Changing an antibody Fv against a DUF3224 protein

Our target was a DUF3224 domain-containing protein from Rhodospirillales, possibly just one domain of it: MDDGTDGRATVRASGGFEVTLTPQATGEAGGGSGEGAKLGRMILDKRFQGDLEGTSEGEMLTAMAPVQGSAAYVAVERFSGTLHGRSGGFALVHRGVMDRGGQSLSITIVPDSGTGALTGIRGVMGISIAEGRHSYTLDYSLPDTPAP

We started from this Fv, numbered sequentially along each chain: VH: QVQLQQSDAELVKPGASVKISCKASGYDFSKEFIHWVKQKPEQGLEWIGYIYPETDTTKYNEKFKGKATLTADKSSSTAYMQLNSLTSEDSAVYFCKMWGADYWGQGTTLTVSS VL: DIVMTQSQKFMSTSLGNRVSVTCKASQNIRKFLAWFQQKPGQSPKTLIYSANNRQSGVPDRFTGSGSGTDFTLTINNVQSEDLAEYFCQQSYSTPYTFGGGTKLEIK

Every structure and every effect on binding here was predicted by computer, and none was measured.

The first variant put lysine in place of VL Asn53, a CDR-L2 residue with no lasting hold on the target. Following this change, the Fv was predicted to bind about as strongly as before. The lysine only grazed the target's Thr20, probably too lightly to matter, and we kept the starting design.

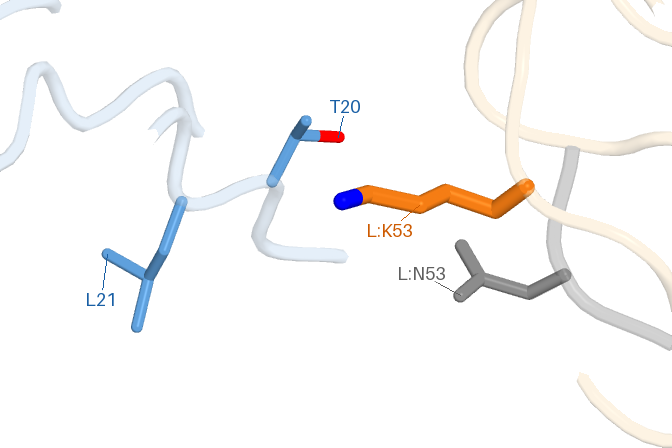
Lysine (orange) in place of VL Asn53 (gray), with the target's Thr20 and Leu21 (blue). Only one of the repeated predictions is pictured each time, with dashes for its possible hydrogen bonds; a bond that most other predictions lack is treated as absent in the text.

Next came tyrosine in place of VH Glu32, in CDR-H1, where the glutamate lay against the target's Arg133 and formed a salt bridge with it. Once this change was made, the modelled interaction was strengthened. The tyrosine still rested on Arg133 and added a hydrogen bond to the backbone of target Glu131, while VH Lys31 also settled against the arginine. An exposed salt bridge competes with water, so a broad ring may have been worth more here. This became the best design so far.

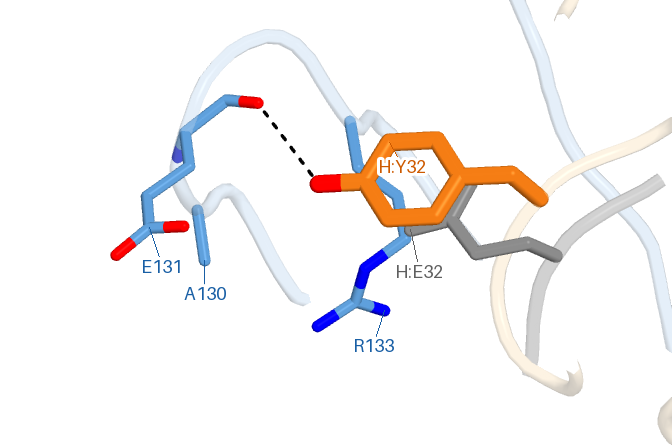
Tyrosine in place of VH Glu32, with target Ala130, Glu131 and Arg133.

We then had three changes together: aspartate in place of VH Phe33, lysine in place of VL Asn53, and serine in place of VL Thr94. The phenylalanine had covered the target's Gly15, Gln49 and Gly50, the asparagine had no regular partner, and the threonine had brushed Arg47 and Glu53. Swapped into the best design so far, the trio boosted predicted binding, and we carried all three forward.

The Fv shifted on the target. VH Asp33 hydrogen-bonded through its backbone to Gln49, and also bonded to the backbone of Gly50, despite the like charge of target Glu53 nearby. VL Lys53 now bonded to Thr20 and the Val19 backbone, while VL Ser94 made no stable contact. VH Tyr32 gained a hydrogen bond to Arg133, and VH His35 lost one to Gln49. The new seating may explain the gain, but we could not credit any one change.

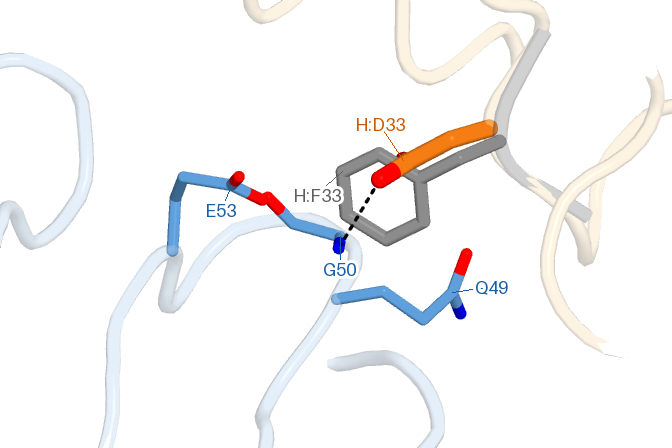
Aspartate in place of VH Phe33, with target Gln49, Gly50 and Glu53, the old binder laid onto the new pose.

The next variant had serine in place of VH Thr55, a CDR-H2 residue hydrogen-bonded to the target's Asp51. It was expected to show stronger binding than the best design so far, and so took over that role. Serine made the same bond with one methyl group fewer, so the contacts did not explain the gain.

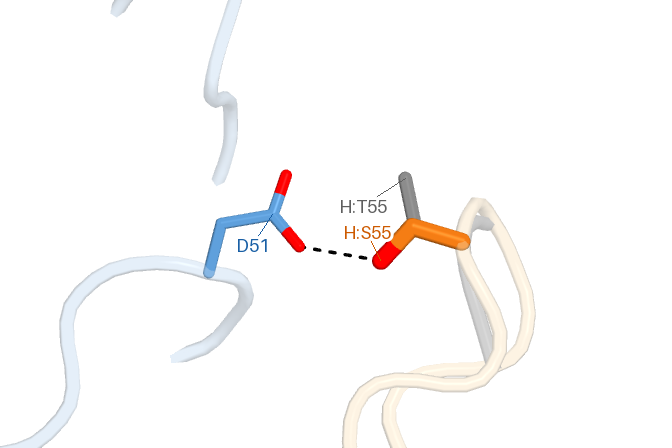
Serine in place of VH Thr55, with target Asp51.

Then we had asparagine in place of VH Tyr52, tryptophan in place of VL Tyr92, and aspartate in place of VL Tyr96. Tyr52 had lain across the target's Ser14, Gly15, Gly50 and Asp51, hydrogen-bonding to both the side chain and backbone of Ser14. In CDR-L3, Tyr92 had skimmed target Thr55, and Tyr96 had leaned on and bonded to Glu53. These changes were expected to lower affinity sharply, and we dropped them.

The pose moved, with VL Trp92 reaching Asp45, Thr55 and Arg47, and VL Asp96 forming a salt bridge with Arg47. But VH Asn52 kept only the bond to the Ser14 backbone. Losing the ring there was a plausible cause, though this variant could not separate the three.

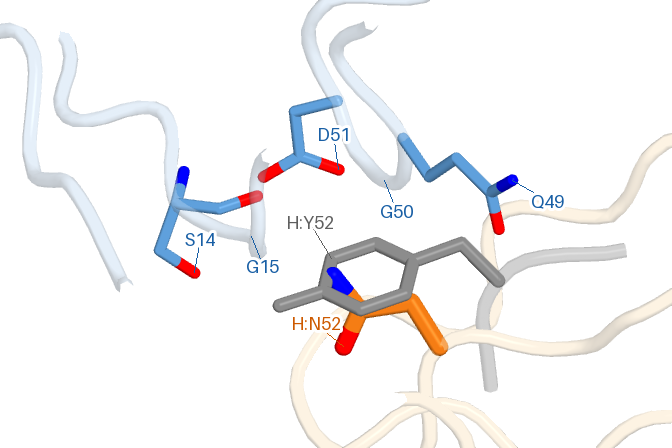
Asparagine in place of VH Tyr52, with target Ser14, Gly15, Gln49, Gly50 and Asp51.

Back in CDR-L2, lysine went in place of VL Ser50, which sat at the fringe of the target's Glu18 and Thr20. In the prediction, this variant engaged the target about as strongly as the best design so far did. The new lysine lay against Glu18 and bonded to the Val19 backbone, but VL Lys53 lost both its hydrogen bonds. One lysine seemed to have traded contacts with the other, and we kept the serine.

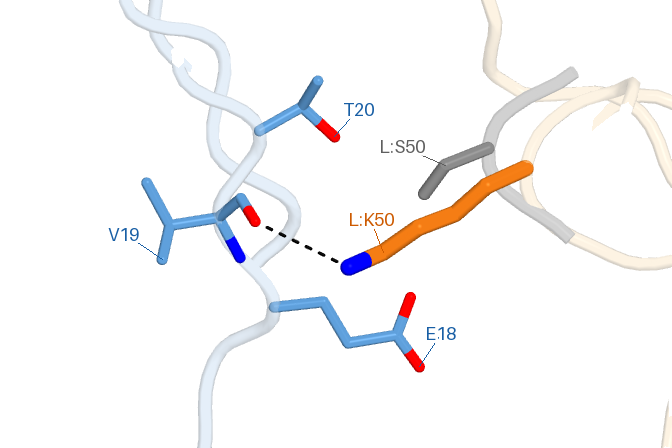
Lysine in place of VL Ser50, with target Glu18, Val19 and Thr20.

In CDR-L1, proline went in place of VL Arg30, which formed salt bridges with the target's Asp45 and Glu57. Following this change, the Fv was predicted to bind more weakly. Proline hardly reached Asp45, and VL Lys53 let go of Thr20. VL Tyr92 picked up Thr55 and Glu57, but that apparently could not replace a long, positive side chain between two acids. The arginine stayed.

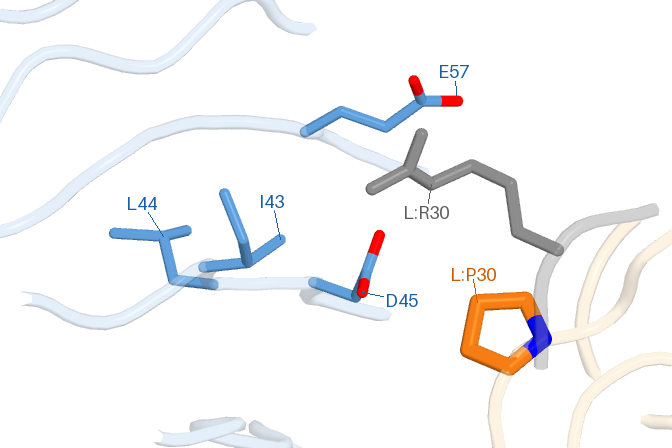
Proline in place of VL Arg30, with target Ile43, Leu44, Asp45 and Glu57.

Another variant restored the starting VH, with glutamate in place of Tyr32, phenylalanine in place of Asp33, and threonine in place of Ser55. The outgoing residues had held the target's Arg133, Gln49 and Gly50, and Asp51, respectively. Once these changes were made, the modelled interaction was severely undermined, and we discarded them.

Glu32 and Phe33 resumed their original contacts, but VH Thr55 no longer bonded to Asp51, and VH Tyr52 lost its bonds to Ser14 and its contact with Gly50. So the three retained residues probably mattered as a group, perhaps partly by seating Tyr52.

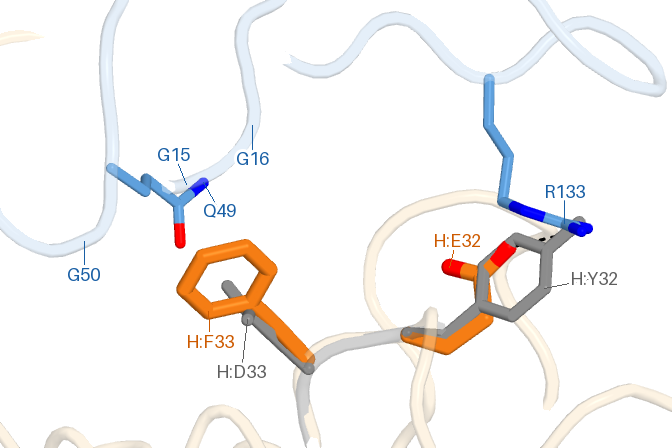
Phenylalanine in place of VH Asp33 and glutamate in place of VH Tyr32, with target Gly15, Gly16, Gln49, Gly50 and Arg133, the old binder laid onto the new pose.

We moved on to isoleucine in place of VL Phe32, whose ring in CDR-L1 spanned the target's Asp45, Lys46, Arg47 and Thr55. Swapped into the best design so far, it impaired predicted binding. Isoleucine reached only Arg47 and Thr55, suggesting that a flat ring covered these strands better than a branched side chain. We kept the phenylalanine.

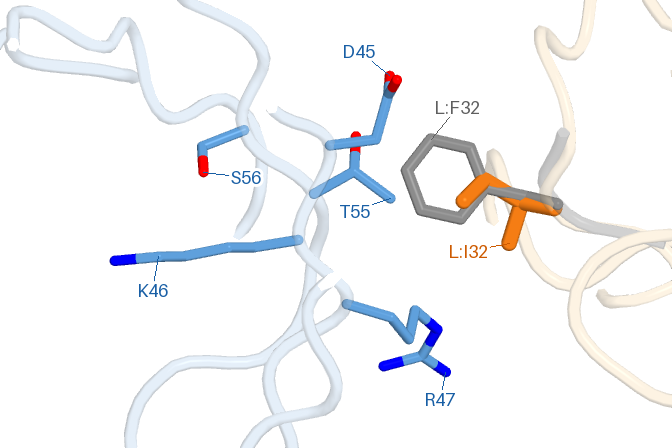
Isoleucine in place of VL Phe32, with target Asp45, Lys46, Arg47, Thr55 and Ser56.

Next was arginine in place of VH Tyr52, the ring over the target's Ser14, Gly15, Gly50 and Asp51. This variant was expected to show far weaker binding, and was set aside. Its position on the target was too uncertain for us to read contacts. Glycines leave the backbone exposed, and a flexible, charged side chain may have been a poor substitute for a ring lying on it.

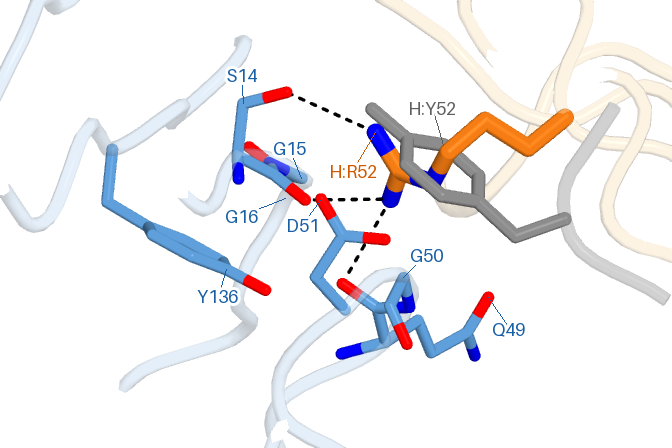
Arginine in place of VH Tyr52, with target Ser14, Gly15, Gly16, Gln49, Gly50, Asp51 and Tyr136.

Also in CDR-H2, serine went in place of VH Tyr50, which bonded to the backbone of target Gly50 and rested on Glu53. This was expected to leave affinity essentially intact. Serine scarcely met Glu53, so the tyrosine's contacts seemed to add little. With nothing gained, the design stayed as it was.

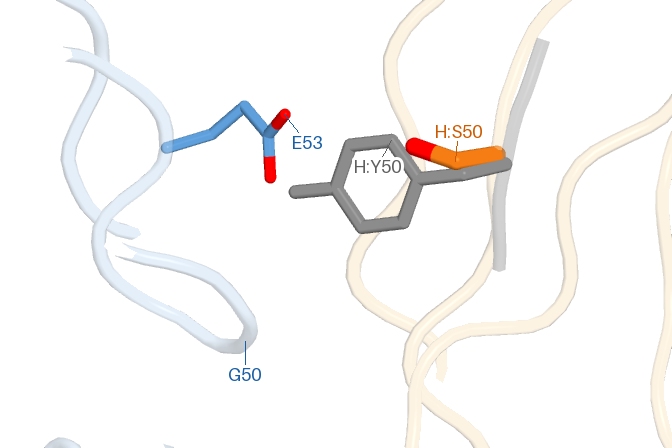
Serine in place of VH Tyr50, with target Gly50 and Glu53.

In CDR-H3, glutamate went in place of VH Trp99, which pressed against the target's Arg47 and Gln49. In the model, this variant engaged the target about as strongly as the best design so far did. Glutamate kept the Gln49 contact and formed a salt bridge with Arg47, plausibly making up for the lost ring. We kept the tryptophan.

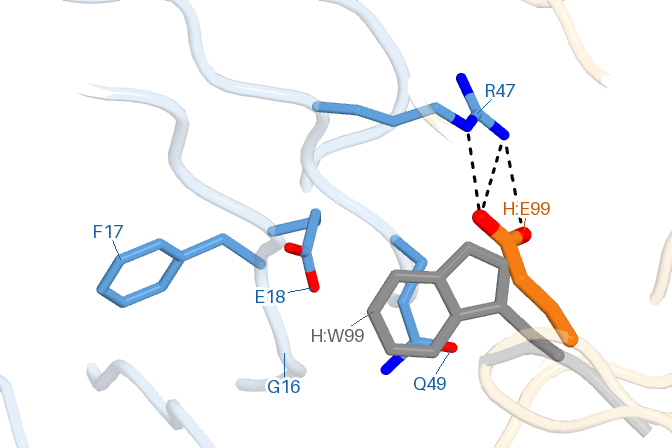
Glutamate in place of VH Trp99, with target Gly16, Phe17, Glu18, Arg47 and Gln49.

We then had isoleucine in place of VH Asp33, aspartate in place of VH Gly100, and arginine in place of VL Lys53. Asp33 had bonded to the target's Gln49 and Gly50, Gly100 had grazed Glu18, and Lys53 had bonded to Val19 and Thr20. Following these changes, the Fv was predicted to bind more weakly, and none was kept.

VH Ile33 merely lay against Gln49, VH Asp100 met Arg133, and VL Arg53 just brushed Val19. VH Tyr52 also lost its bond to the Ser14 backbone. The missing hydrogen bonds may have outweighed those gained by VH His35 and Tyr50, but no single change could be blamed.

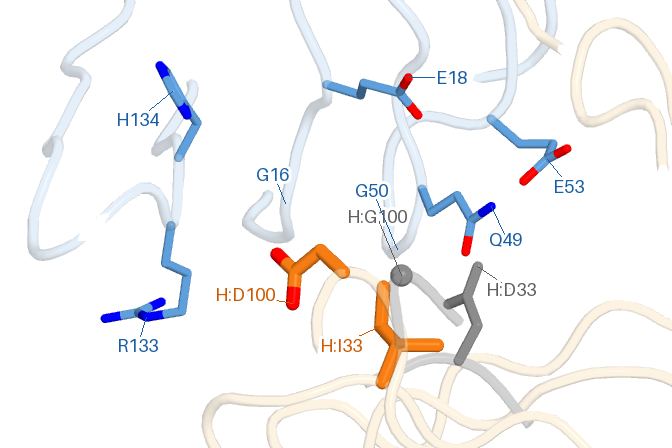
Isoleucine in place of VH Asp33 and aspartate in place of VH Gly100, with target Gly16, Glu18, Gln49, Gly50, Glu53, Arg133 and His134.

Alanine then went in place of VH Tyr50, the partner of target Gly50 and Glu53. With this change, the modelled interaction was more or less preserved. Alanine made no lasting contact, which, as with serine, suggested that this ring was dispensable. The best design so far stood.

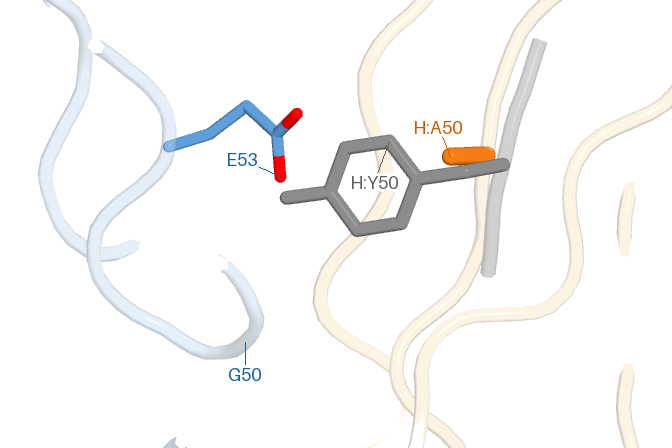
Alanine in place of VH Tyr50, with target Gly50 and Glu53.

Two residues along, serine went in place of VH Tyr52, with its bonds to target Ser14 and its cover of Gly15, Gly50 and Asp51. Swapped in, it greatly impaired predicted binding, and no reliable pose emerged. A hydroxyl on a short side chain presumably lacked the tyrosine's reach and surface, so the tyrosine stayed.

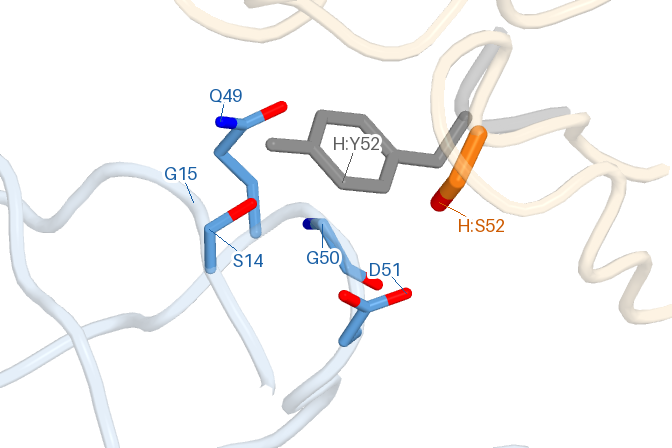
Serine in place of VH Tyr52, with target Ser14, Gly15, Gln49, Gly50 and Asp51, the variant laid onto the earlier design's pose.

We also had glutamate in place of VH Lys59, in light contact with the target's Glu53 and Thr82. This variant was expected to show weaker binding, and was not kept. Glutamate only grazed Glu53, so direct contacts told us little, but turning a positive charge negative beside an acid may have brought repulsion.

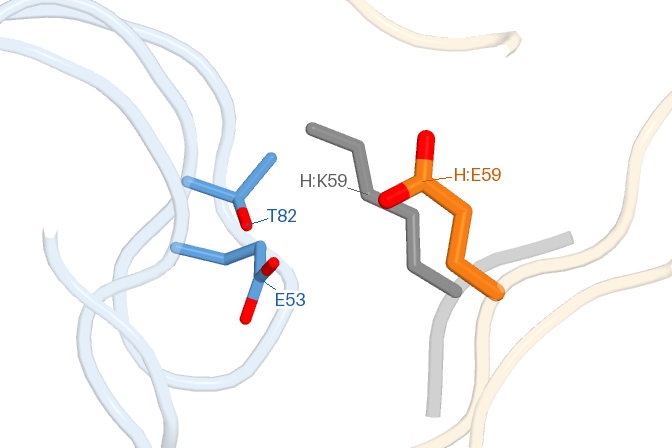
Glutamate in place of VH Lys59, with target Glu53 and Thr82.

The best design overall therefore carried VH Tyr32, Asp33 and Ser55, with VL Lys53 and Ser94. It had a confidently modelled interface and was predicted to bind far better than the start.

Here is its sequence: VH: QVQLQQSDAELVKPGASVKISCKASGYDFSKYDIHWVKQKPEQGLEWIGYIYPESDTTKYNEKFKGKATLTADKSSSTAYMQLNSLTSEDSAVYFCKMWGADYWGQGTTLTVSS VL: DIVMTQSQKFMSTSLGNRVSVTCKASQNIRKFLAWFQQKPGQSPKTLIYSANKRQSGVPDRFTGSGSGTDFTLTINNVQSEDLAEYFCQQSYSSPYTFGGGTKLEIK

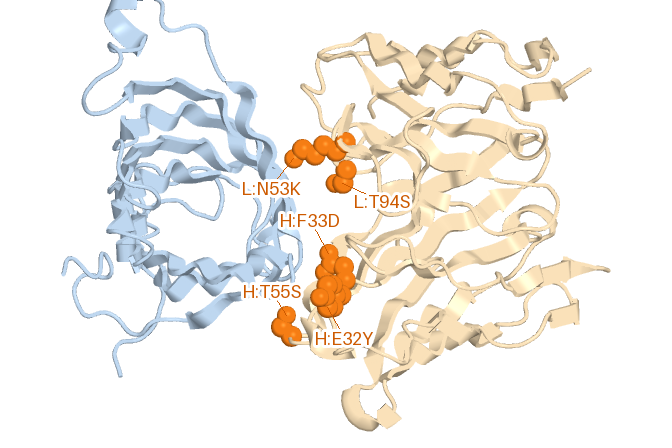
The whole final complex, with the target pale blue, the binder pale orange and the side chains that differ from the start as orange spheres.

So what did this target want? Above all, the predictions favored tyrosine at VH 52, lying over the target's Gly15 and Gly50 and bonding to Ser14. Around it they favored tyrosine at VH 32 against Arg133, and serine at VH 55 beside Asp51. On the other chain, they favored a flat ring at VL 32 across Asp45 to Arg47, and arginine at VL 30 between Asp45 and Glu57. Aspartate at VH 33 and lysine at VL 53 supplied hydrogen bonds, though their support came only from combined changes.

There was predicted freedom to shrink VH 50, to use glutamate at VH 99, and to put lysine at VL 50. The predictions argued against giving up the ring at VH 52 or VL 32, putting proline at VL 30, or placing an acid at VH 59 near the target's Glu53.